# A nanobody against a cellobiose-specific PTS IIB component, change by change

The target is the cellobiose-specific IIB component of a Lachnospiraceae phosphotransferase system (PTS): MKKIVLICVAGMSTSLLVSHMRDAAKADNYECEINAYPIADAPSVIPKADIVLLGPQVKYMSNKLKNEYPEKIIEAIDMRVYGMIDGKGALAQARRSMEE

The starting binder is a 123-residue nanobody (VHH): QVQLVESGGGVVQPGRSLRLSCAASGFTFRVPVMGWYRQAPGKQRELVASIIVEDNKINYADSVKGRFTISRDNSKNTMYLQMNSLKPEDTAVYYCARFASDPDDEDYYEFYWGQGTQVTVSS

The predicted pose of the binder on its target:
Amino acid sequence: MKKIVLICVAGMSTSLLVSHMRDAAKADNYECEINAYPIADAPSVIPKADIVLLGPQVKYMSNKLKNEYPEKIIEAIDMRVYGMIDGKGALAQARRSMEE
Amino acid sequence: QVQLVESGGGVVQPGRSLRLSCAASGFTFRVPVMGWYRQAPGKQRELVASIIVEDNKINYADSVKGRFTISRDNSKNTMYLQMNSLKPEDTAVYYCARFASDPDDEDYYEFYWGQGTQVTVSS
Repeated sequence: MKKIVLICVAGMSTSLLVSHMRDAAKADNYECEINAYPIADAPSVIPKADIVLLGPQVKYMSNKLKNEYPEKIIEAIDMRVYGMIDGKGALAQARRSMEE
Repeated sequence: QVQLVESGGGVVQPGRSLRLSCAASGFTFRVPVMGWYRQAPGKQRELVASIIVEDNKINYADSVKGRFTISRDNSKNTMYLQMNSLKPEDTAVYYCARFASDPDDEDYYEFYWGQGTQVTVSS
């Protein structure tokens, strides 16, 4: 079971994106956990993640987080995917990066 | 000051058409995505149609594909949603939205929402 962690700011768009990603995973019968957390929670959640997706508001942390967790897959969510609240696209980005 | 104003909602019978308009003003920086969303009572807000501004790519929700058409007129800074063959399940508040950069921080993006316009489809 894959653990997909989003590091994003709190808000309706993040909640909708996560919900739509879960709907896409259910539609594909893909077993995963998808949860969003603020940047302050990164030290507690990134070690347990199979992939980390960064929201556009925390993209500036990308290099720092990659240096702190060199073994982790850490990517910024495609701006257009986030802007459309495209859960299917976000899930597909995560799965491609995990080479699935 | 950024502003999005929807118009064109109303009460119509099934099978009829409506055209929604969204006039935008005050957006001075990048707007990578714009679109229409809707929210029915007791449900989450969902995408209806969107335009990716960079390449003018249009996306539709499966439930409206073939019936709804999104378009825009850049000279009027206005976005439209043509809604044909309306069904009772299309009943919702329709919101236009832009995903746009902050004028003071071009790397910070936020959703800007209109007030919404009610569309009711009933016999």

The site is mostly helical. Target M79, Y82, G83 and M84, with the loop residue I85, offer a largely nonpolar surface beside the charged R80. The target also contributes M12, S13, L16, S19 and H20 from one stretch, and P56, Q57, K59 and Y60 from another.

The nanobody starts with its CDR1 and CDR2 loops near target M84, and with CDR3 reaching all three stretches. Its framework takes part too: Y37 hydrogen-bonds to the backbone of target G83, and R45 lies against target M12 and L16.

The structures and all effects on binding described here are computed, not measured. Numbering is sequential along each chain and follows no antibody scheme. Every change is in the binder, and each mutant is compared with its parent, the best design up to that point.

## 1. S50Y

As a result of S50Y, in CDR2, predicted affinity decreases. The serine only grazes target M84, and with tyrosine the binder cannot be placed reliably on the target. There may be too little room for a ring here, though no dependable new contacts are available to check that. S50 stays.

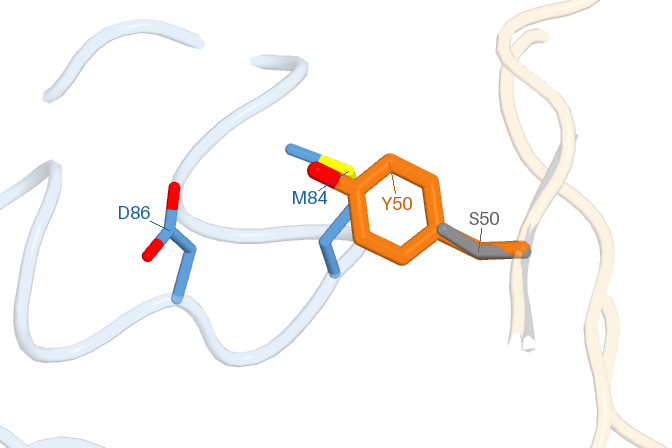
S50Y laid onto the parent's pose, with the old side chain in gray, the new one in orange, and target M84 and D86 in blue. Each close-up shows one of several predicted models, with close polar atoms joined by dashes; a bond that most other predictions lack is treated as absent in the text.

## 2. F111T

In this mutant, F111T in CDR3 is predicted to render the binder less sticky toward the target. The phenylalanine rests against target S13, Y82, G83 and I85, bridging separate stretches of the site. The threonine version has no well-defined pose, probably because a short, partly polar side chain cannot cover the same surface. F111 is retained.

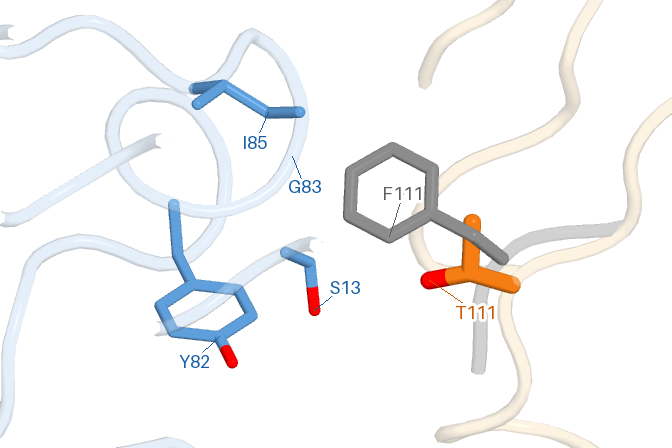
F111T laid onto the parent's pose, beside target S13, Y82, G83 and I85.

## 3. D107Y

D107Y, also in CDR3, greatly improves predicted affinity for the target. Where the aspartate only brushes target P56, the tyrosine lies against target K59 and Y60. Its neighbors adjust: binder Y109 settles onto target P56 and Q57, while binder Y108 gives up its contact with Q57.

A ring suits both an aromatic neighbor and the aliphatic stem of a lysine, so the gain may come from this added packing, the reseated loop, or both. This mutant becomes the parent.

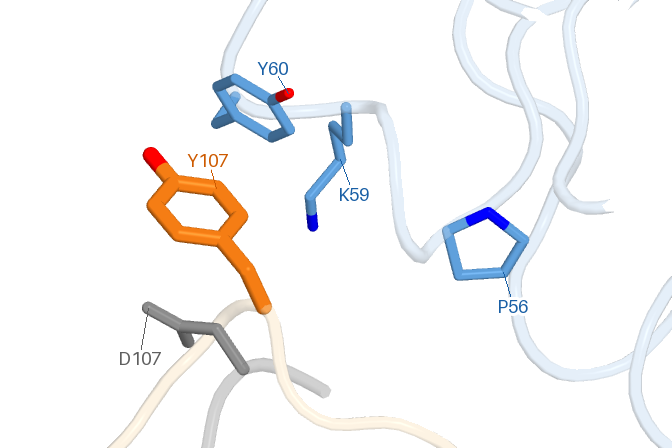
D107Y with target P56, K59 and Y60.

## 4. E54D

The expected effect of E54D on affinity is strongly detrimental. This CDR2 glutamate has no persistent contact with the target, and aspartate keeps its charge while being just one methylene shorter. Even so, the mutant has no trustworthy pose. The contacts do not explain this result, and E54 stays.

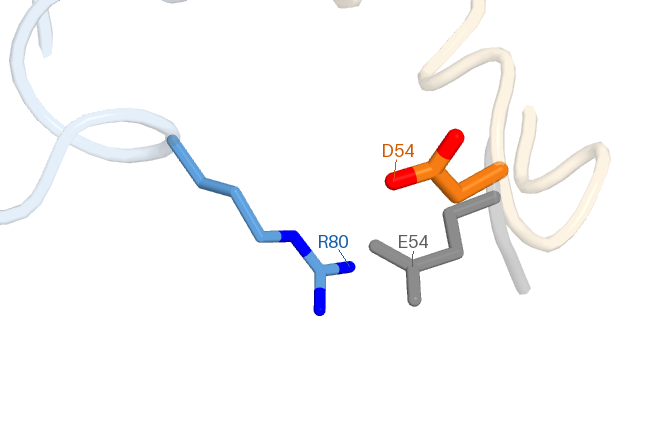
E54D with target R80.

## 5. Y109L

Y109L appears highly detrimental to modelled binding. In the parent, this CDR3 tyrosine sits against target P56, Q57 and M79, and its backbone hydrogen-bonds to Q57. With leucine, the binder's placement becomes uncertain. Leucine is nonpolar but lacks the flat ring and hydroxyl, which suggests that hydrophobicity alone is not enough. The parent is unchanged.

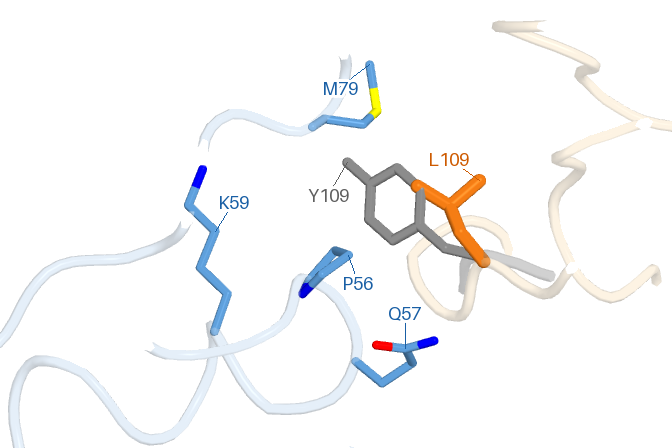
Y109L with target P56, Q57, K59 and M79.

## 6. Y109I

Y109I is computed to be strongly affinity-reducing. The tyrosine's fit against target P56, Q57 and M79 again gives way to an ill-defined complex. Moving the aliphatic branch closer to the backbone offers no rescue, consistent with a preference for the ring's shape. Y109 is kept.

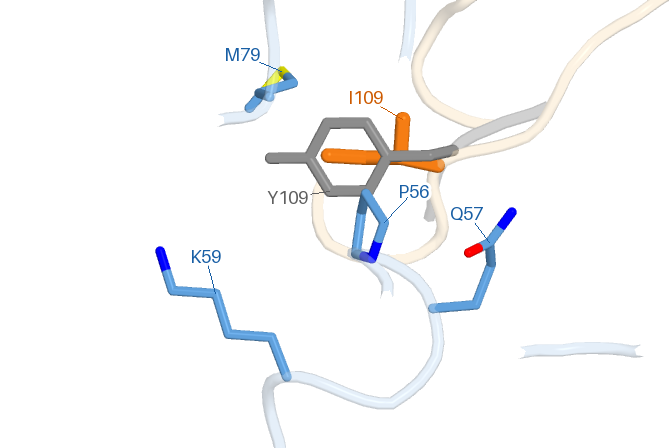
Y109I with target P56, Q57, K59 and M79.

## 7. F111V

As a result of F111V, predicted affinity falls sharply. The change removes the ring that spans target S13, Y82, G83 and I85, and no reliable pose emerges. Valine is about the size of threonine but wholly nonpolar, so the two mutants together point more to lost size and shape than to unwanted polarity. F111 stays.

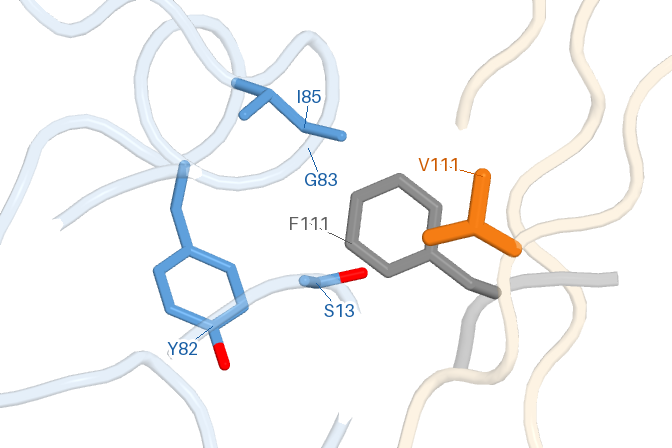
F111V with target S13, Y82, G83 and I85.

## 8. F99V

Here F99V, in CDR3, is expected to make the binder much less sticky toward the target. The parent's phenylalanine covers target M79, Y82 and G83, whereas the valine mutant cannot be positioned with any certainty. Glycine leaves its backbone exposed for a ring to lie on, and valine is probably too short to do the same. The change is dropped.

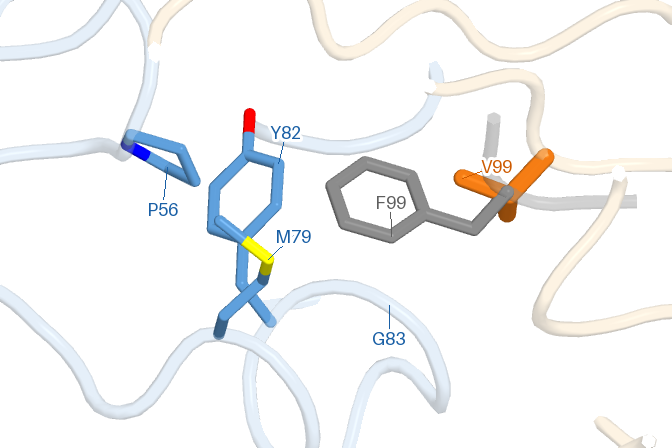
F99V with target P56, M79, Y82 and G83.

## 9. F99R

F99R greatly weakens predicted affinity for the target. Again the ring over target M79, Y82 and G83 is gone and the pose is unresolved. Arginine has the reach that valine lacks, but it would bring a charge onto a largely nonpolar patch. The position seems to need bulk and hydrophobicity together, and F99 remains.

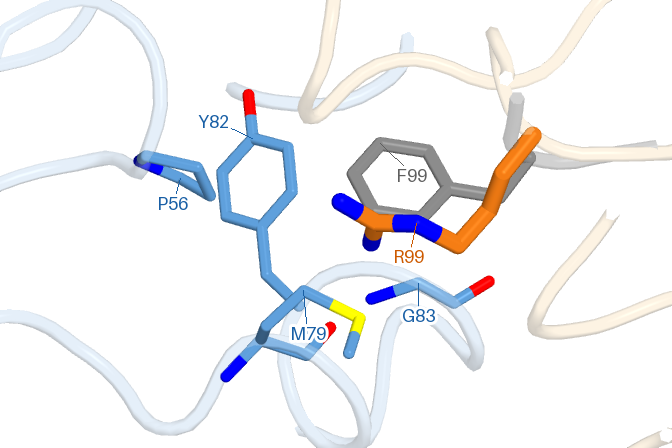
F99R laid onto the parent's pose, beside target P56, M79, Y82 and G83.

## 10. Y107Q

The computed effect of Y107Q on affinity is severely detrimental. The tyrosine's contacts with target K59 and Y60 disappear, and glutamine merely skims target P56, as the original aspartate does. Binder Y108 returns to target Q57. Farther away, binder P32 loses target M79, and binder V33 and S50 lose their packing against target M84.

The loop seems to slip back toward its starting arrangement. Since glutamine is neutral, simply removing the negative charge is unlikely to account for the gain from D107Y. The parent keeps Y107.

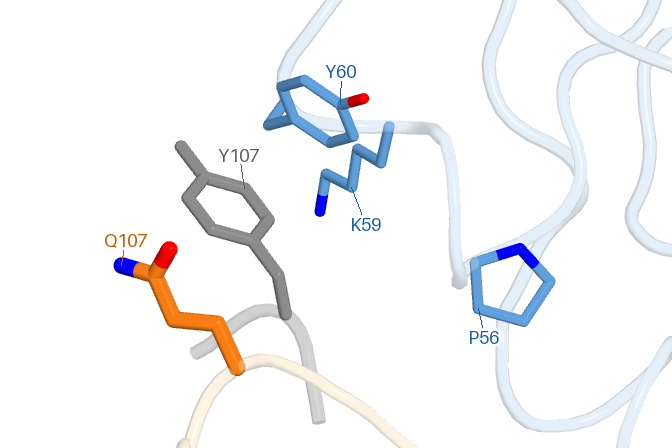
Y107Q with target P56, K59 and Y60.

## 11. P32I

P32I, in CDR1, is predicted to be affinity-enhancing. The proline touches target M79, yet the isoleucine has no consistent target contact in this comparison. Elsewhere, binder N59 meets target M84 and binder F99 meets target P56, while binder Y37 loses a hydrogen bond to the M84 backbone and binder S50 eases off M84.

The benefit may be indirect. Replacing proline frees the backbone, which could let the neighboring loops settle differently. This mutant, carrying I32 and Y107, becomes the parent.

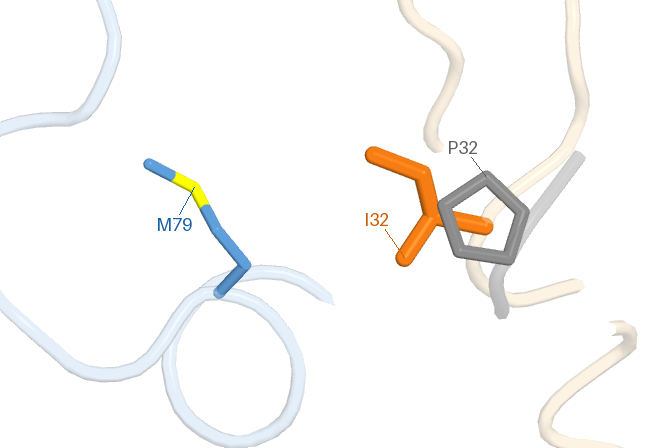
P32I with target M79.

## 12. Y107K

Y107K appears beneficial to modelled binding. In this parent the tyrosine leans only on target Y60, and lysine preserves that contact. In addition, binder E106 reaches Y60 and the framework residue L47 reaches target M84.

Lysine's long aliphatic stem can lie along an aromatic ring, and its positive charge can interact favorably with the ring face. Either could contribute, as could the contacts gained elsewhere. The new parent carries I32 and K107.

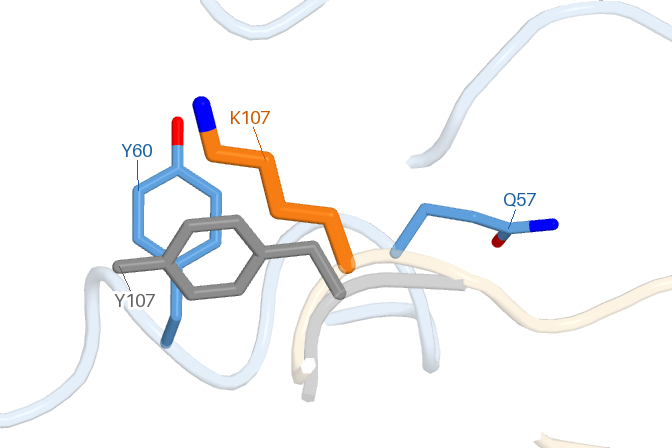
Y107K with target Q57 and Y60.

## 13. Y109D

As a result of Y109D, expected affinity drops steeply. The aspartate keeps the backbone hydrogen bond to target Q57 and the contact with target M79, and it even forms a salt bridge with target K59. However, it loses the tyrosine's packing against target P56 and Q57. Binder R45 also loses a backbone hydrogen bond to target H20, and binder L47 and E106 part from target M84 and Y60, respectively.

The salt bridge apparently cannot repay the loss of the ring and the loosening across the interface. Y109 stays.

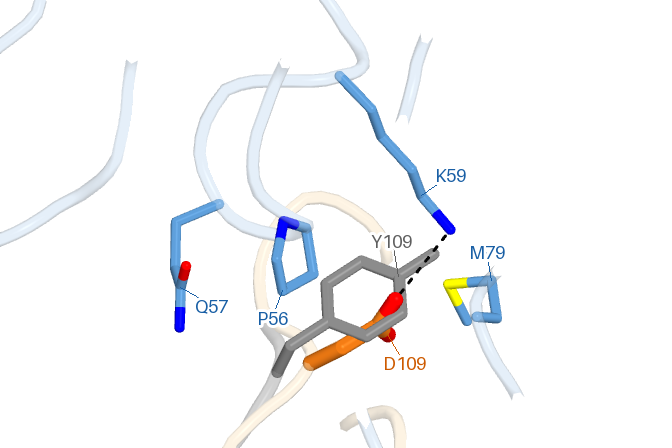
Y109D with target P56, Q57, K59 and M79.

## 14. K107D

Restoring the starting residue with K107D is predicted to leave the binder less sticky toward the target. Aspartate still touches target Y60, but binder E106 no longer does, and binder L47 loses target M84. Contact between position 107 and Y60 is therefore not the whole story. A short acidic side chain may be a poorer partner for the ring, or may repel the adjacent E106. K107 is retained.

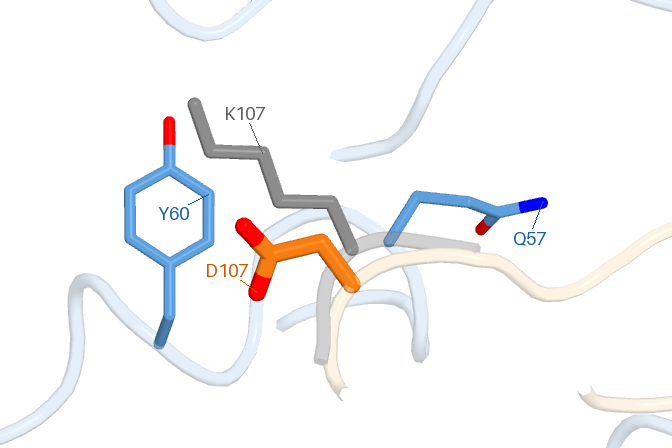
K107D with target Q57 and Y60.

## 15. S50W

S50W greatly weakens computed affinity for the target. Tryptophan makes fuller contact with target M84 than the serine's glancing touch, but binder L47 loses its own contact with that methionine. The indole may crowd a spot that binder L47, I52 and N59 already serve, an interpretation that also fits S50Y. The parent keeps S50.

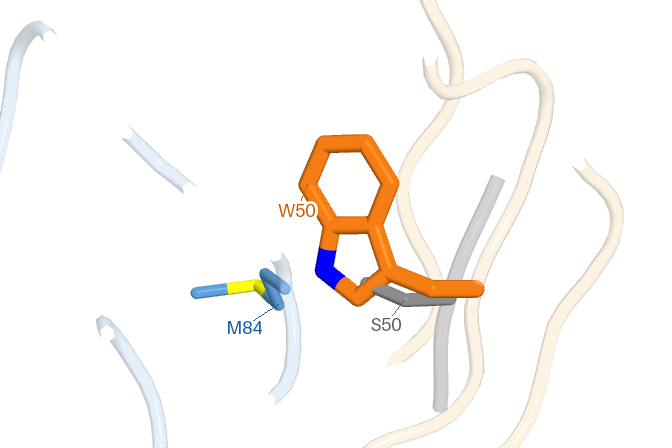
S50W with target M84.

## 16. E106Y

The predicted effect of E106Y on affinity is strongly detrimental. The CDR3 glutamate lies against target Y60, whereas the tyrosine finds no lasting partner on the target. Losing that contact may explain part of the cost, and the glutamate might also help shape the loop beside binder K107. E106 stays.

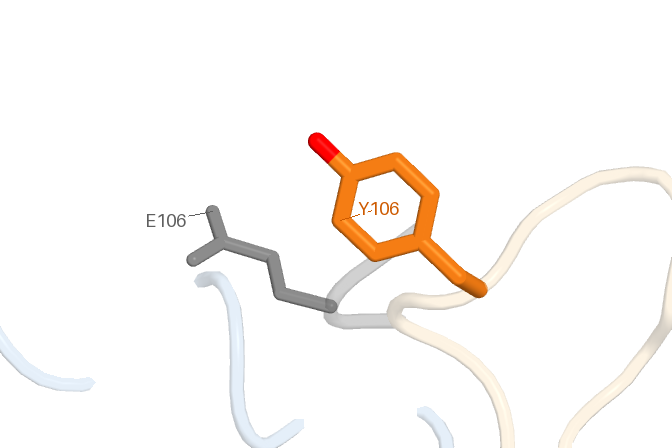
E106Y with the parent laid onto the mutant's pose and no target residue near enough to be drawn.

## 17. Y109L

Y109L, now made in the parent carrying I32 and K107, is computed to be affinity-reducing. This time the pose is defined. Leucine keeps the contacts with target P56 and M79 and the backbone hydrogen bond to target Q57, but loses the packing against Q57. Binder I32 and V33 pick up target R80 and M84, respectively, while binder L47 and E106 lose target M84 and Y60.

The penalty is milder than in mutant 5, so its size seems to depend on the surrounding sequence. Both leucine and aspartate keep the hydrogen bond while giving up the Q57 packing, which suggests that this packing is part of tyrosine's advantage. Y109 is kept.

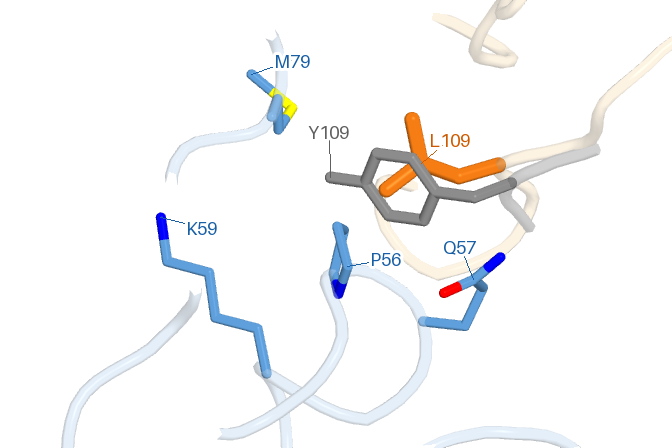
Y109L with target P56, Q57, K59 and M79.

## The resulting design and what the target wants

The best design overall is mutant 12: QVQLVESGGGVVQPGRSLRLSCAASGFTFRVIVMGWYRQAPGKQRELVASIIVEDNKINYADSVKGRFTISRDNSKNTMYLQMNSLKPEDTAVYYCARFASDPDDEKYYEFYWGQGTQVTVSS

It differs from the start by P32I and D107K and is predicted to bind far better. Its interface is modelled with confidence, and in this final complex binder I32 does touch target M79, so that contact seems to be a variable one.

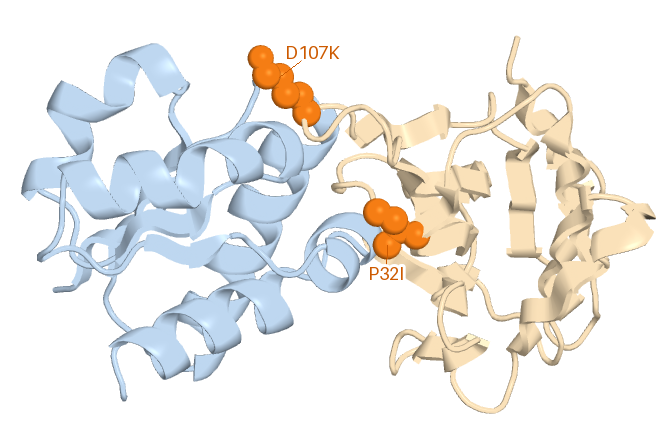
The whole final complex, with the target in pale blue, the binder in pale orange, and the side chains changed by P32I and D107K as orange spheres.

The predictions favor an interface built on aromatic side chains in CDR3. Binder F99 covers target P56, Y82 and G83, and binder F111 spans target S13, Y82, G83 and I85. Binder Y109 lies over target P56, Q57 and M79 while hydrogen-bonding to Q57 through its backbone. Every aliphatic, polar or charged replacement tried at these positions lowers predicted affinity. The framework supports this core, with Y37 bonded to the backbone of target G83, R45 against target M12, L16 and H20, and W113 against target M12 and I85.

Near target Y60, the predictions favor glutamate at binder position 106 and a side chain with ample packing surface at 107, lysine first and then tyrosine. Around target M84, they favor a small serine at binder position 50, leaving the contact to L47, I52 and N59. They also prefer isoleucine to proline at 32, and glutamate to aspartate at 54, although direct contacts explain neither preference.

On these predictions, the things to avoid are large rings at 50, tyrosine at 106, aspartate or glutamine at 107, and giving up a core aromatic, even in exchange for a salt bridge.